# A helical minibinder against a Thermococcus output domain

A lone histidine stands among four phenylalanines on one face of the Nitrosopumilus output domain-containing protein from Thermococcus. This face is the target of a 71-residue minibinder. All structures and binding effects described here are computed predictions, with no experimental measurement behind them.

Target sequence: MKAELNRALIVATAKELLSQFGPHFLPTLEAYLRAKYNATLEIAGEDPAKFYRAVEELFGEFGASMFFYNLLMELHLKPDKRDKETVIALLKKFAGVEDGE

Starting binder: SRFEVFRNQLKVSLEFLRRASGLLTAENIREDIEFLKRQFESLGDYDEDDEEIFNEYMDKIYEVLREVERR

Modelled complex:
């Protein structure tokens, strides 16, 4: 099964995108996840809905939409729509996360 | 356009810096400012209107920096 690889790809791609925004985006998100969610960036592959929520809280609605659209495009998942539900569903399917999977 | 894509990055950066300023030092914000300036300078296809928009976002980001410096 490719689910473990796909989850690792989500995490690696998210790290790269955060670094492209600026030098402090990735470290700040990591600290936020640890403090508020007792989590690491691995949550991006393990619980995409919670990851979306964390990014939205830190980046705002527009920033989260842009980040996740770019994330899906880098993963070659070309979403038809940018809405939160579509993005989360595609990430869950790609990651093989149990919630209708 | 390249600038329209970059404008979205400016919007994200501004909102991030506003929301996360309590997690950032003034030096962190200065480093992000320098990063954005270099990104803007690397665009090859922008005009005076684009530069005005860039400066408007940078002014707002400098406001965040000044607030952090005062604490």
């Amino acid at each position: 099964m490719k689910a473990e690889l796909n989850r690792a790809l989500i995490v690696a791609t998210a790290k790269e995108l955060l670094s492209q925004f600026g030098p402090h985006f990735l470290p700040t998100l990591e600290a936020y996840l640890r403090a508020k969610y007792n989590a690491t960036l691995e949550i991006a592959g393990e619980d995409p809905a919670k990851f979306y929520r964390a990014v939205e809280e830190l980046f705002g609605e527009f920033g989260a939409s842009m980040f996740f659209y770019n994330l899906l495009m880098e993963l070659h998942l070309k979403p038809d729509k940018r809405d939160k539900e579509t993005v989360i569903a595609l990430l869950k399917k790609f990651a093989g996360v149990e919630d209708g999977e | 356009s390249r600038f329209e894509v970059f404008r979205n990055q400016l919007k994200v950066s501004l909102e991030f810096l506003r929301r996360a300023s309590g997690l950032l030092t003034a030096e962190n914000i200065r480093e992000d400012i320098e990063f954005l300036k270099r990104q803007f300078e690397s665009l090859g296809d922008y005009d005076e209107d684009d530069e005005e928009i860039f400066n408007e976002y940078m002014d707002k980001i400098y406001e965040v920096l000044r607030e952090v410096e005062r604490r």

The binder's first helix lies across target Phe21, Phe25, Phe59 and Phe62, while its second meets the stretch from target Gln20 to His24. Each step mutates the current lead, and its mutations are carried forward only if the variant outperforms that lead.

## N8I/Q9F

On helix 1, binder Asn8 rests against target Phe62 and Met66, and binder Gln9 hydrogen-bonds to the backbone of target Phe21. Making both hydrophobic is expected to hurt severely, and the model finds no reliable binding pose. Phenylalanine cannot supply the side-chain hydrogen bond, which may contribute, but the two mutations cannot be separated.

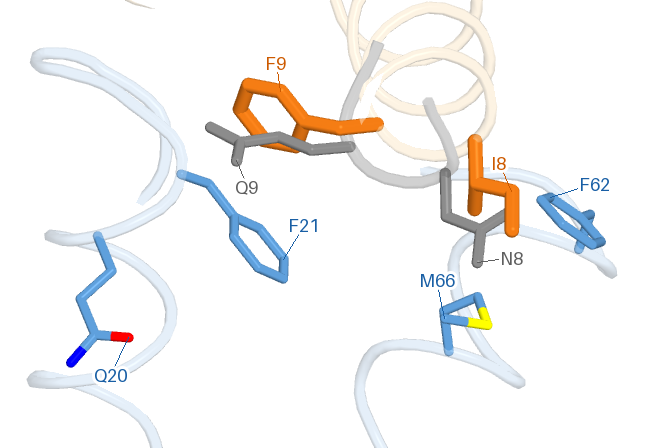
N8I/Q9F near target Phe21, Phe62 and Met66, with old side chains gray, new ones orange and target residues blue. The close-ups each come from a single predicted structure, whose polar contacts are dashed; the discussion ignores those that don't recur across predictions.

## R7K/N28E

Binder Arg7 has no lasting contact with the target, whereas binder Asn28, on helix 2, touches target His24. With lysine and glutamate in their places, the variant underperforms in silico. Lys7 also lacks a steady partner and Glu28 meets the same histidine, so the contacts do not explain the decline.

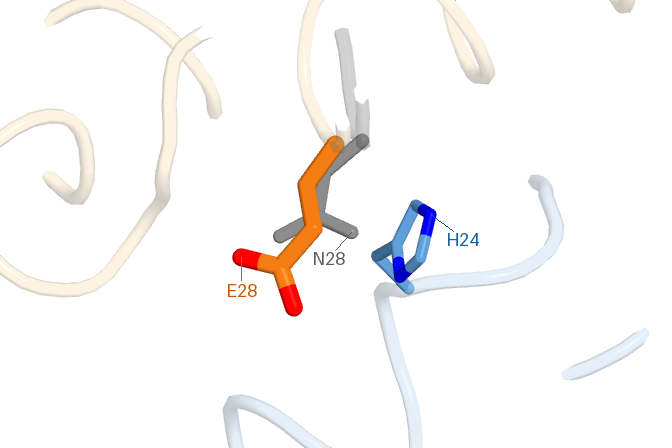
N28E beside target His24.

## R19H/N28E

The same glutamate beside target His24 is now paired with histidine in place of binder Arg19, which hydrogen-bonds to the backbone of target Glu57 and lies along Leu58, Phe59 and Gly60. This variant is more likely to bind, by the model, and becomes the current lead.

Binder His19 keeps only target Phe59 and Gly60. Elsewhere, binder Ser13 gains a hydrogen bond to the target Phe21 backbone, and binder Glu15 reaches target Phe62 and Met66 as binder residues 8, 11 and 12 leave Phe62. Helix 1 may be settling differently, offsetting the lost bond.

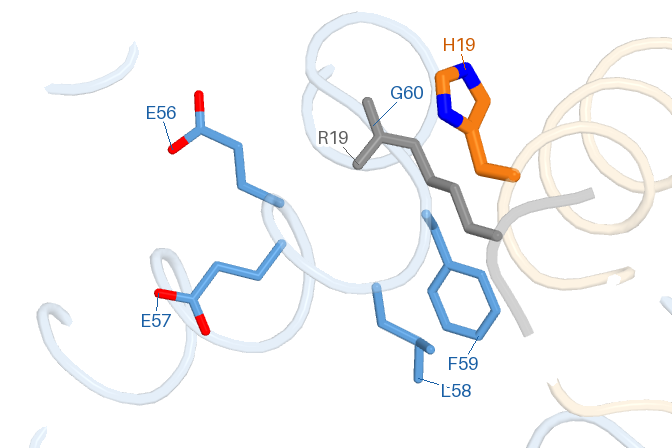
R19H beside target residues Glu56 to Gly60.

## H19W/D32I

Tryptophan replaces binder His19, which touches target Phe59 and Gly60, and isoleucine replaces binder Asp32, which touches target Pro23 from helix 2. The pair underperforms badly in silico. No dependable complex emerges; the indole may be too bulky, or the branched isoleucine may fit poorly against the target loop.

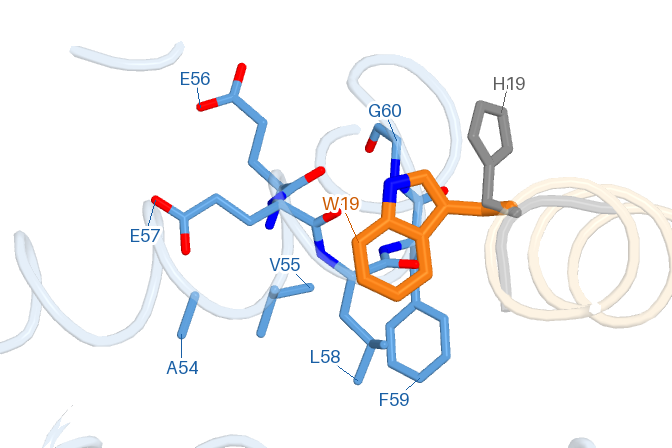
H19W, overlaid on the earlier design's pose, near target residues Ala54 to Gly60.

## K11V/S13Q

Binder Lys11, against target Met66, becomes valine, and binder Ser13, bonded to the target Phe21 backbone, becomes glutamine. By the model, binding is far less likely. Yet Val11 touches target Phe62 and Met66, and Gln13 keeps the bond while contacting target Phe21 and Phe25. Binder Phe16 trades target Phe21 and Gly63 for Thr28, suggesting that the added contacts come at the cost of displacing this central ring.

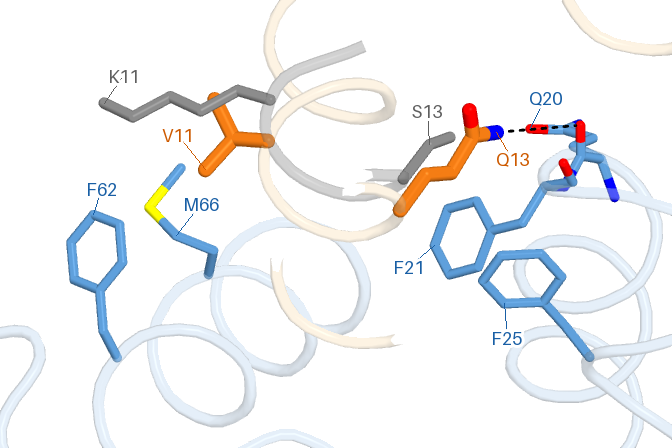
K11V/S13Q with target Phe21, Phe25, Phe62 and Met66.

## Q9T/K60E

Binder Gln9, now simply resting on target Phe21, is shortened to threonine, while binder Lys60, on helix 3 and without a steady target contact, becomes glutamate. Together they are expected to help, and both enter the current lead. Thr9 retains target Phe21, and binder Asn8 gains a hydrogen bond to target Asn70. A more compact residue at position 9 may seat the helix better, although an indirect effect of the charge reversal is also possible.

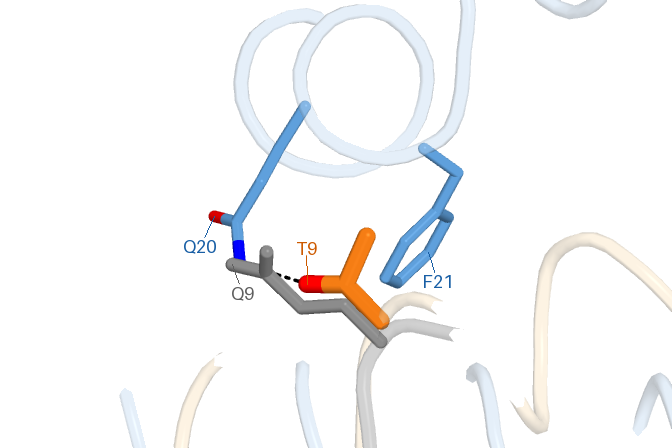
Q9T next to target Gln20 and Phe21.

## V12A/H19R/A20N

Three helix 1 residues change: Val12, which contacts target Phe21 and Met66; His19, on target Phe59 and Gly60; and Ala20, also on target Phe59. The combination is expected to hurt greatly, leaving the binder without a well-defined placement. Trimming the valine removes hydrophobic surface, and asparagine puts a polar amide beside an aromatic ring; either could be costly.

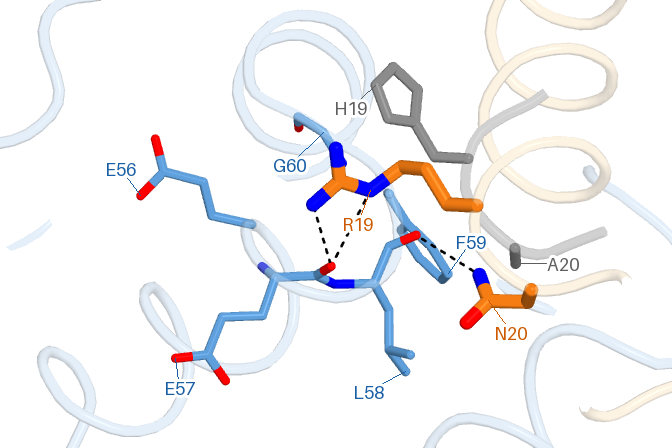
H19R/A20N alongside target residues Glu56 to Gly60.

## V12A/A20N

This step repeats the mutations of binder Val12, on target Phe21 and Met66, and binder Ala20, on target Phe59, but keeps His19. It too underperforms heavily in silico, again with no reliable pose. The arginine is therefore not needed for the loss, though the remaining two mutations are still entangled.

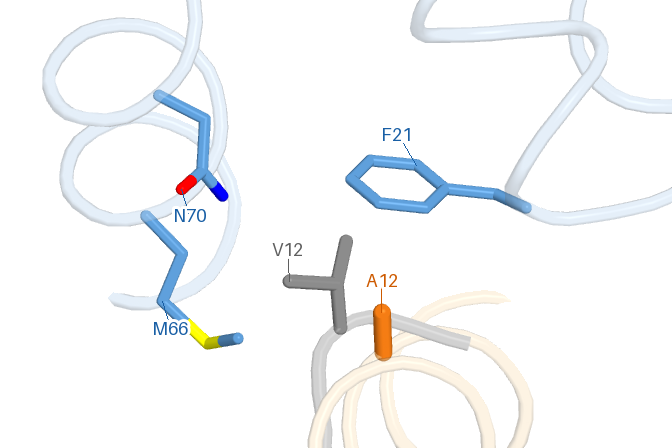
V12A among target Phe21, Met66 and Asn70.

## V12A/L17F/H19R

Binder Val12, on target Phe21 and Met66, again becomes alanine, and binder His19, on target Phe59 and Gly60, reverts to arginine. Binder Leu17, against target Phe25, becomes phenylalanine. The variant outperforms the current lead in silico and replaces it.

Ala12 keeps both partners and adds target Phe59, Phe17 meets target Phe25, and Arg19 recovers its bond to the target Glu57 backbone. Binder Asn8 and Ser13 lose their hydrogen bonds but gain contact with target Phe62 and Phe25, respectively. A small residue at 12 and an aromatic pairing at 17 plausibly let the helix sit closer. Suspicion for the previous two losses thus falls on A20N, unless Phe17 is compensating for the alanine.

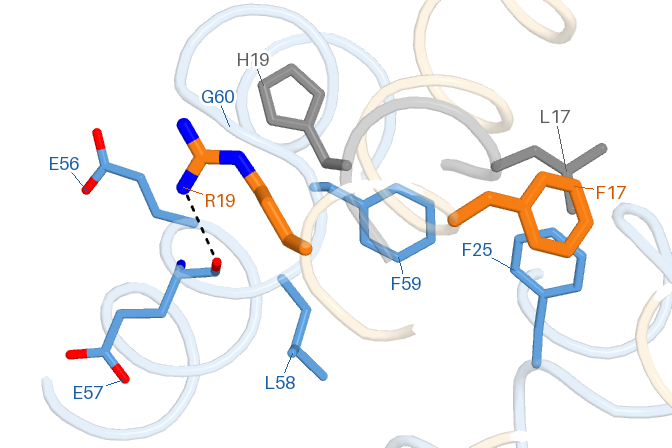
L17F/H19R with target Phe25 and residues Glu56 to Gly60.

## K11F/Q39S

Phenylalanine replaces binder Lys11, which now touches target Phe62, and serine replaces binder Gln39, which hydrogen-bonds from helix 2 to the target Gln20 backbone. The result is much less likely to bind, by the model. Phe11 spreads over target Phe62, Gly63 and Met66, but Ser39 only grazes target Gln20, and binder Arg19 loses its backbone bond. The extra hydrophobic contact apparently cannot repay the lost polar ones.

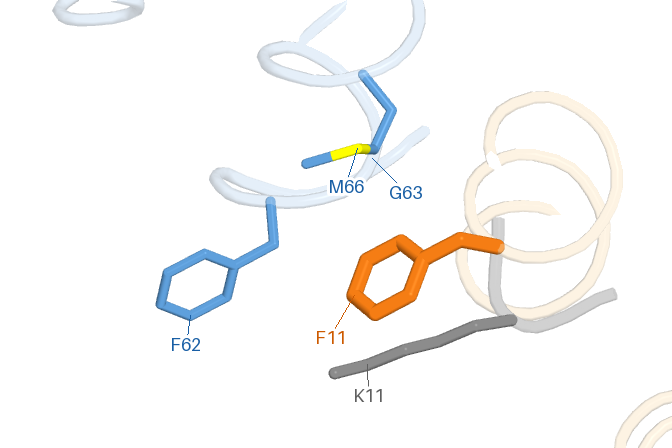
K11F near target Phe62, Gly63 and Met66.

## E15F/E28V

Two binder glutamates turn hydrophobic: Glu15, against target Phe59, and Glu28, against target His24. This is expected to hurt substantially, and the model cannot place the binder with confidence. These positions may need side chains that can touch the target while keeping a charged tip in water.

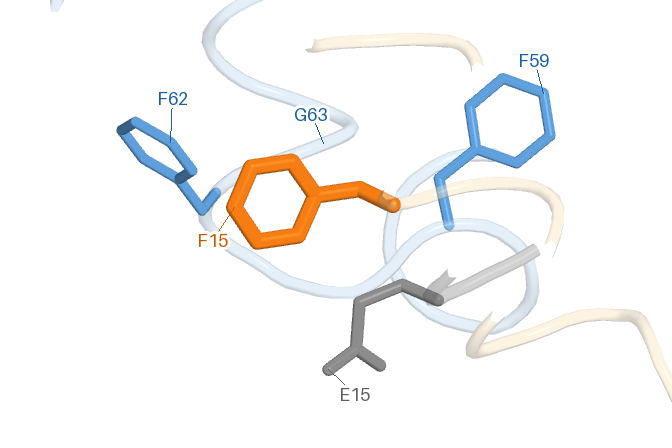
E15F near target Phe59, Phe62 and Gly63.

## R19E/L23Y

Binder Arg19, bonded to the target Glu57 backbone, becomes glutamate, and binder Leu23, on target Thr28 and Tyr32, becomes tyrosine. In silico, the variant underperforms by a wide margin. Tyr23 adds target Leu58, but Glu19 merely touches target Phe59 and Gly60, and binder residues 12, 13 and 16 lose contacts. Glutamate cannot donate the arginine's hydrogen bond and may be repelled by target Glu56 and Glu57; the larger tyrosine could also lift the helix.

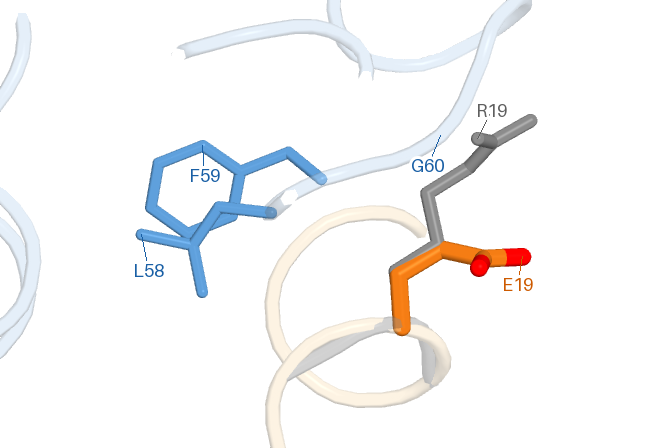
R19E near target Leu58, Phe59 and Gly60, with the old binder overlaid on the new pose.

## D32N/F35M

Binder Asp32 now lies against target Pro23, His24 and Phe25 and hydrogen-bonds to the His24 backbone, while binder Phe35 covers target Phe21, Gly22 and Pro23. Changing them to asparagine and methionine makes binding far less likely, by the model. No convincing pose remains, suggesting that this target loop needs the carboxylate, the flat ring, or both.

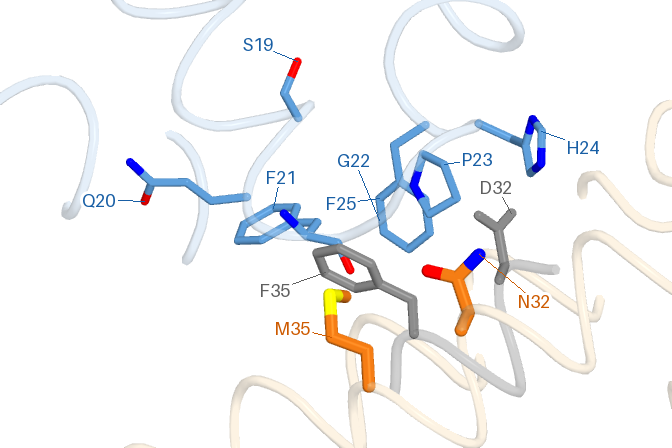
D32N/F35M along target residues Ser19 to Phe25.

## F16V/D32Y

Valine replaces binder Phe16, which spans target Phe25, Thr28, Leu58 and Phe59, and tyrosine replaces binder Asp32 at the target His24 backbone. The pair is expected to hurt severely, and the complex becomes uncertain. Valine is probably too short to bridge the two target helices, while tyrosine may crowd the loop.

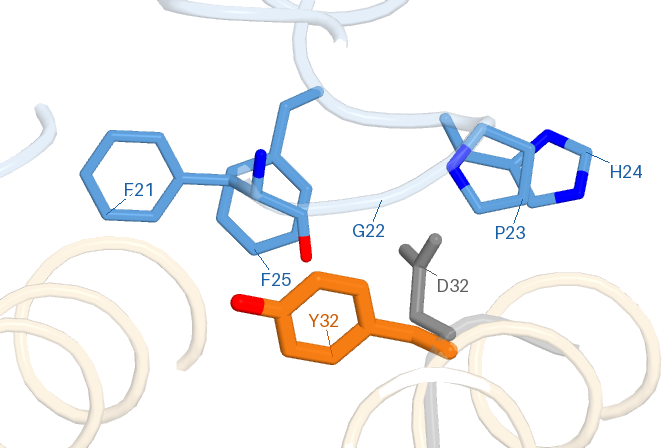
D32Y, overlaid on the earlier design's pose, beside target residues Phe21 to Phe25.

## S13T/L36E

Binder Ser13, against target Phe25, becomes threonine, and binder Leu36, which only brushes target Phe21, becomes glutamate. The variant underperforms in silico. Both positions keep their contacts, but binder Gln39 loses its bond to target Gln20, perhaps because the new charge one turn away disturbs helix 2.

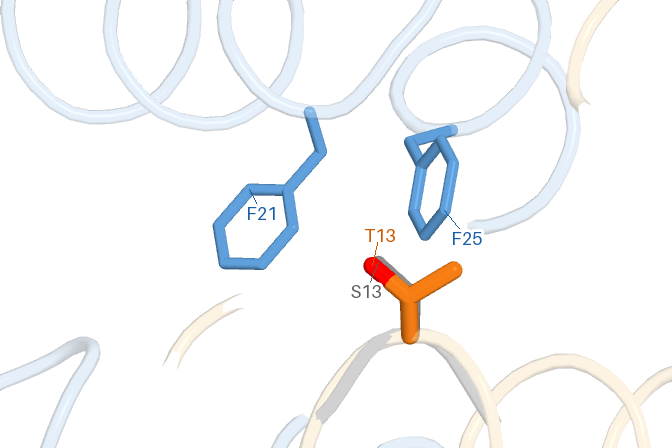
S13T with target Phe21 and Phe25.

## A12L/F17W/Q39Y

Three binder residues grow: Ala12, among target Phe21, Phe59 and Met66; Phe17, on target Phe25; and Gln39, bonded to the target Gln20 backbone. By the model, this design is much less likely to bind. It has no trustworthy pose, consistent with overfilling a close-fitting interface or losing the glutamine's hydrogen bond.

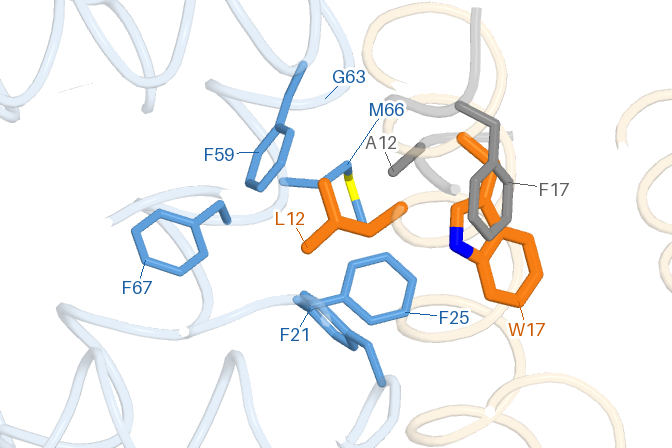
A12L/F17W among target Phe21, Phe25, Phe59 and Met66.

## F17N/E31S

Binder Phe17, on target Phe25, becomes asparagine, and binder Glu31, hydrogen-bonded to target His24, becomes serine. These mutations are expected to hurt greatly, and no clear binding mode is predicted. Asparagine gives up the aromatic pairing, and serine is probably too short to reach the histidine.

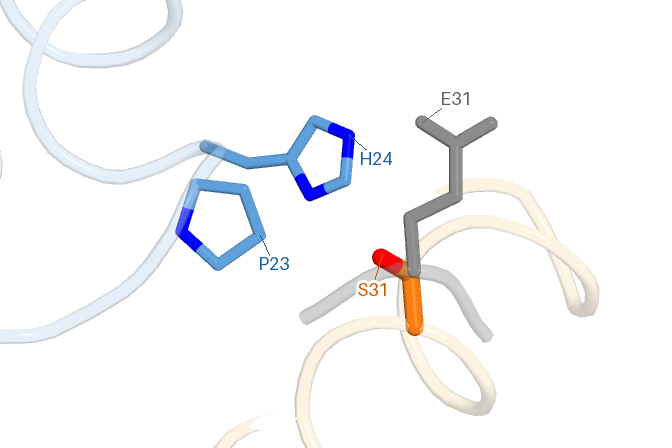
E31S beside target Pro23 and His24.

## F17Y/D32L

Tyrosine adds a hydroxyl to binder Phe17 beside target Phe25, and leucine replaces binder Asp32 at the target His24 backbone. The variant underperforms sharply in silico and cannot be placed reliably. Leucine's inability to accept the backbone hydrogen bond is a plausible cause, though burying the hydroxyl could also carry a cost.

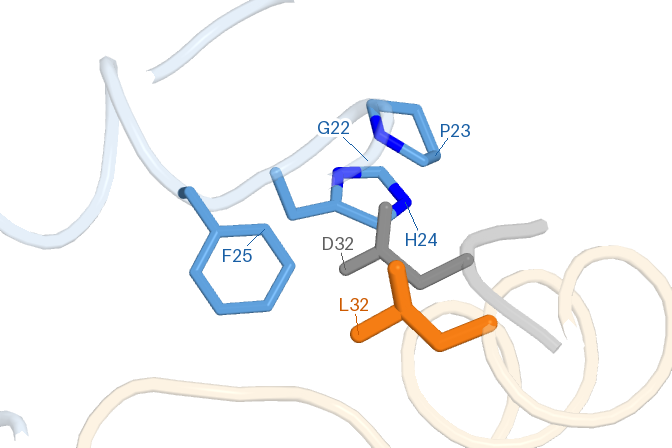
D32L beside target residues Gly22 to Phe25.

## Q9T/V12A/L17F/N28E/K60E

The best design overall comes from the V12A/L17F/H19R step. It carries five net mutations, with position 19 back at arginine. It is far more likely to bind than the starting design, by the model, and its interface is predicted with confidence.

Final binder: SRFEVFRNTLKASLEFFRRASGLLTAEEIREDIEFLKRQFESLGDYDEDDEEIFNEYMDEIYEVLREVERR

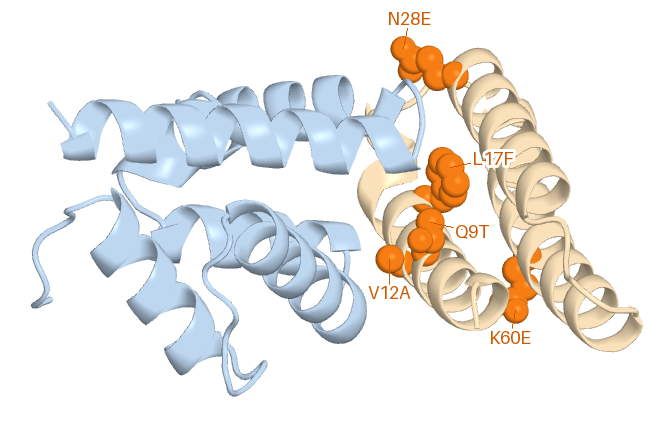
The final complex, with the target pale blue, the binder pale orange and side chains that differ from the start as orange spheres.

Because every step combines mutations, preferences at single positions remain inferences. On binder helix 1, the predictions favor aromatic rings set among compact residues: Phe16 bridging target Phe25 and Phe59, Phe17 against target Phe25, and small side chains at 9, 12, 13 and 20. At binder position 19, both arginine and histidine appear in improved designs, with arginine able to bond to the target Glu57 backbone.

On helix 2, they favor acidic binder residues Glu28, Glu31 and Asp32 around target His24, binder Phe35 over the Gly22–Pro23 target loop, and binder Gln39 reaching the target Gln20 backbone. Every variant that replaces binder Asp32 loses its reliable pose. The predictions argue against stripping these polar contacts, shrinking the central rings, placing an acid at binder position 19, or adding bulk merely because the target surface is hydrophobic.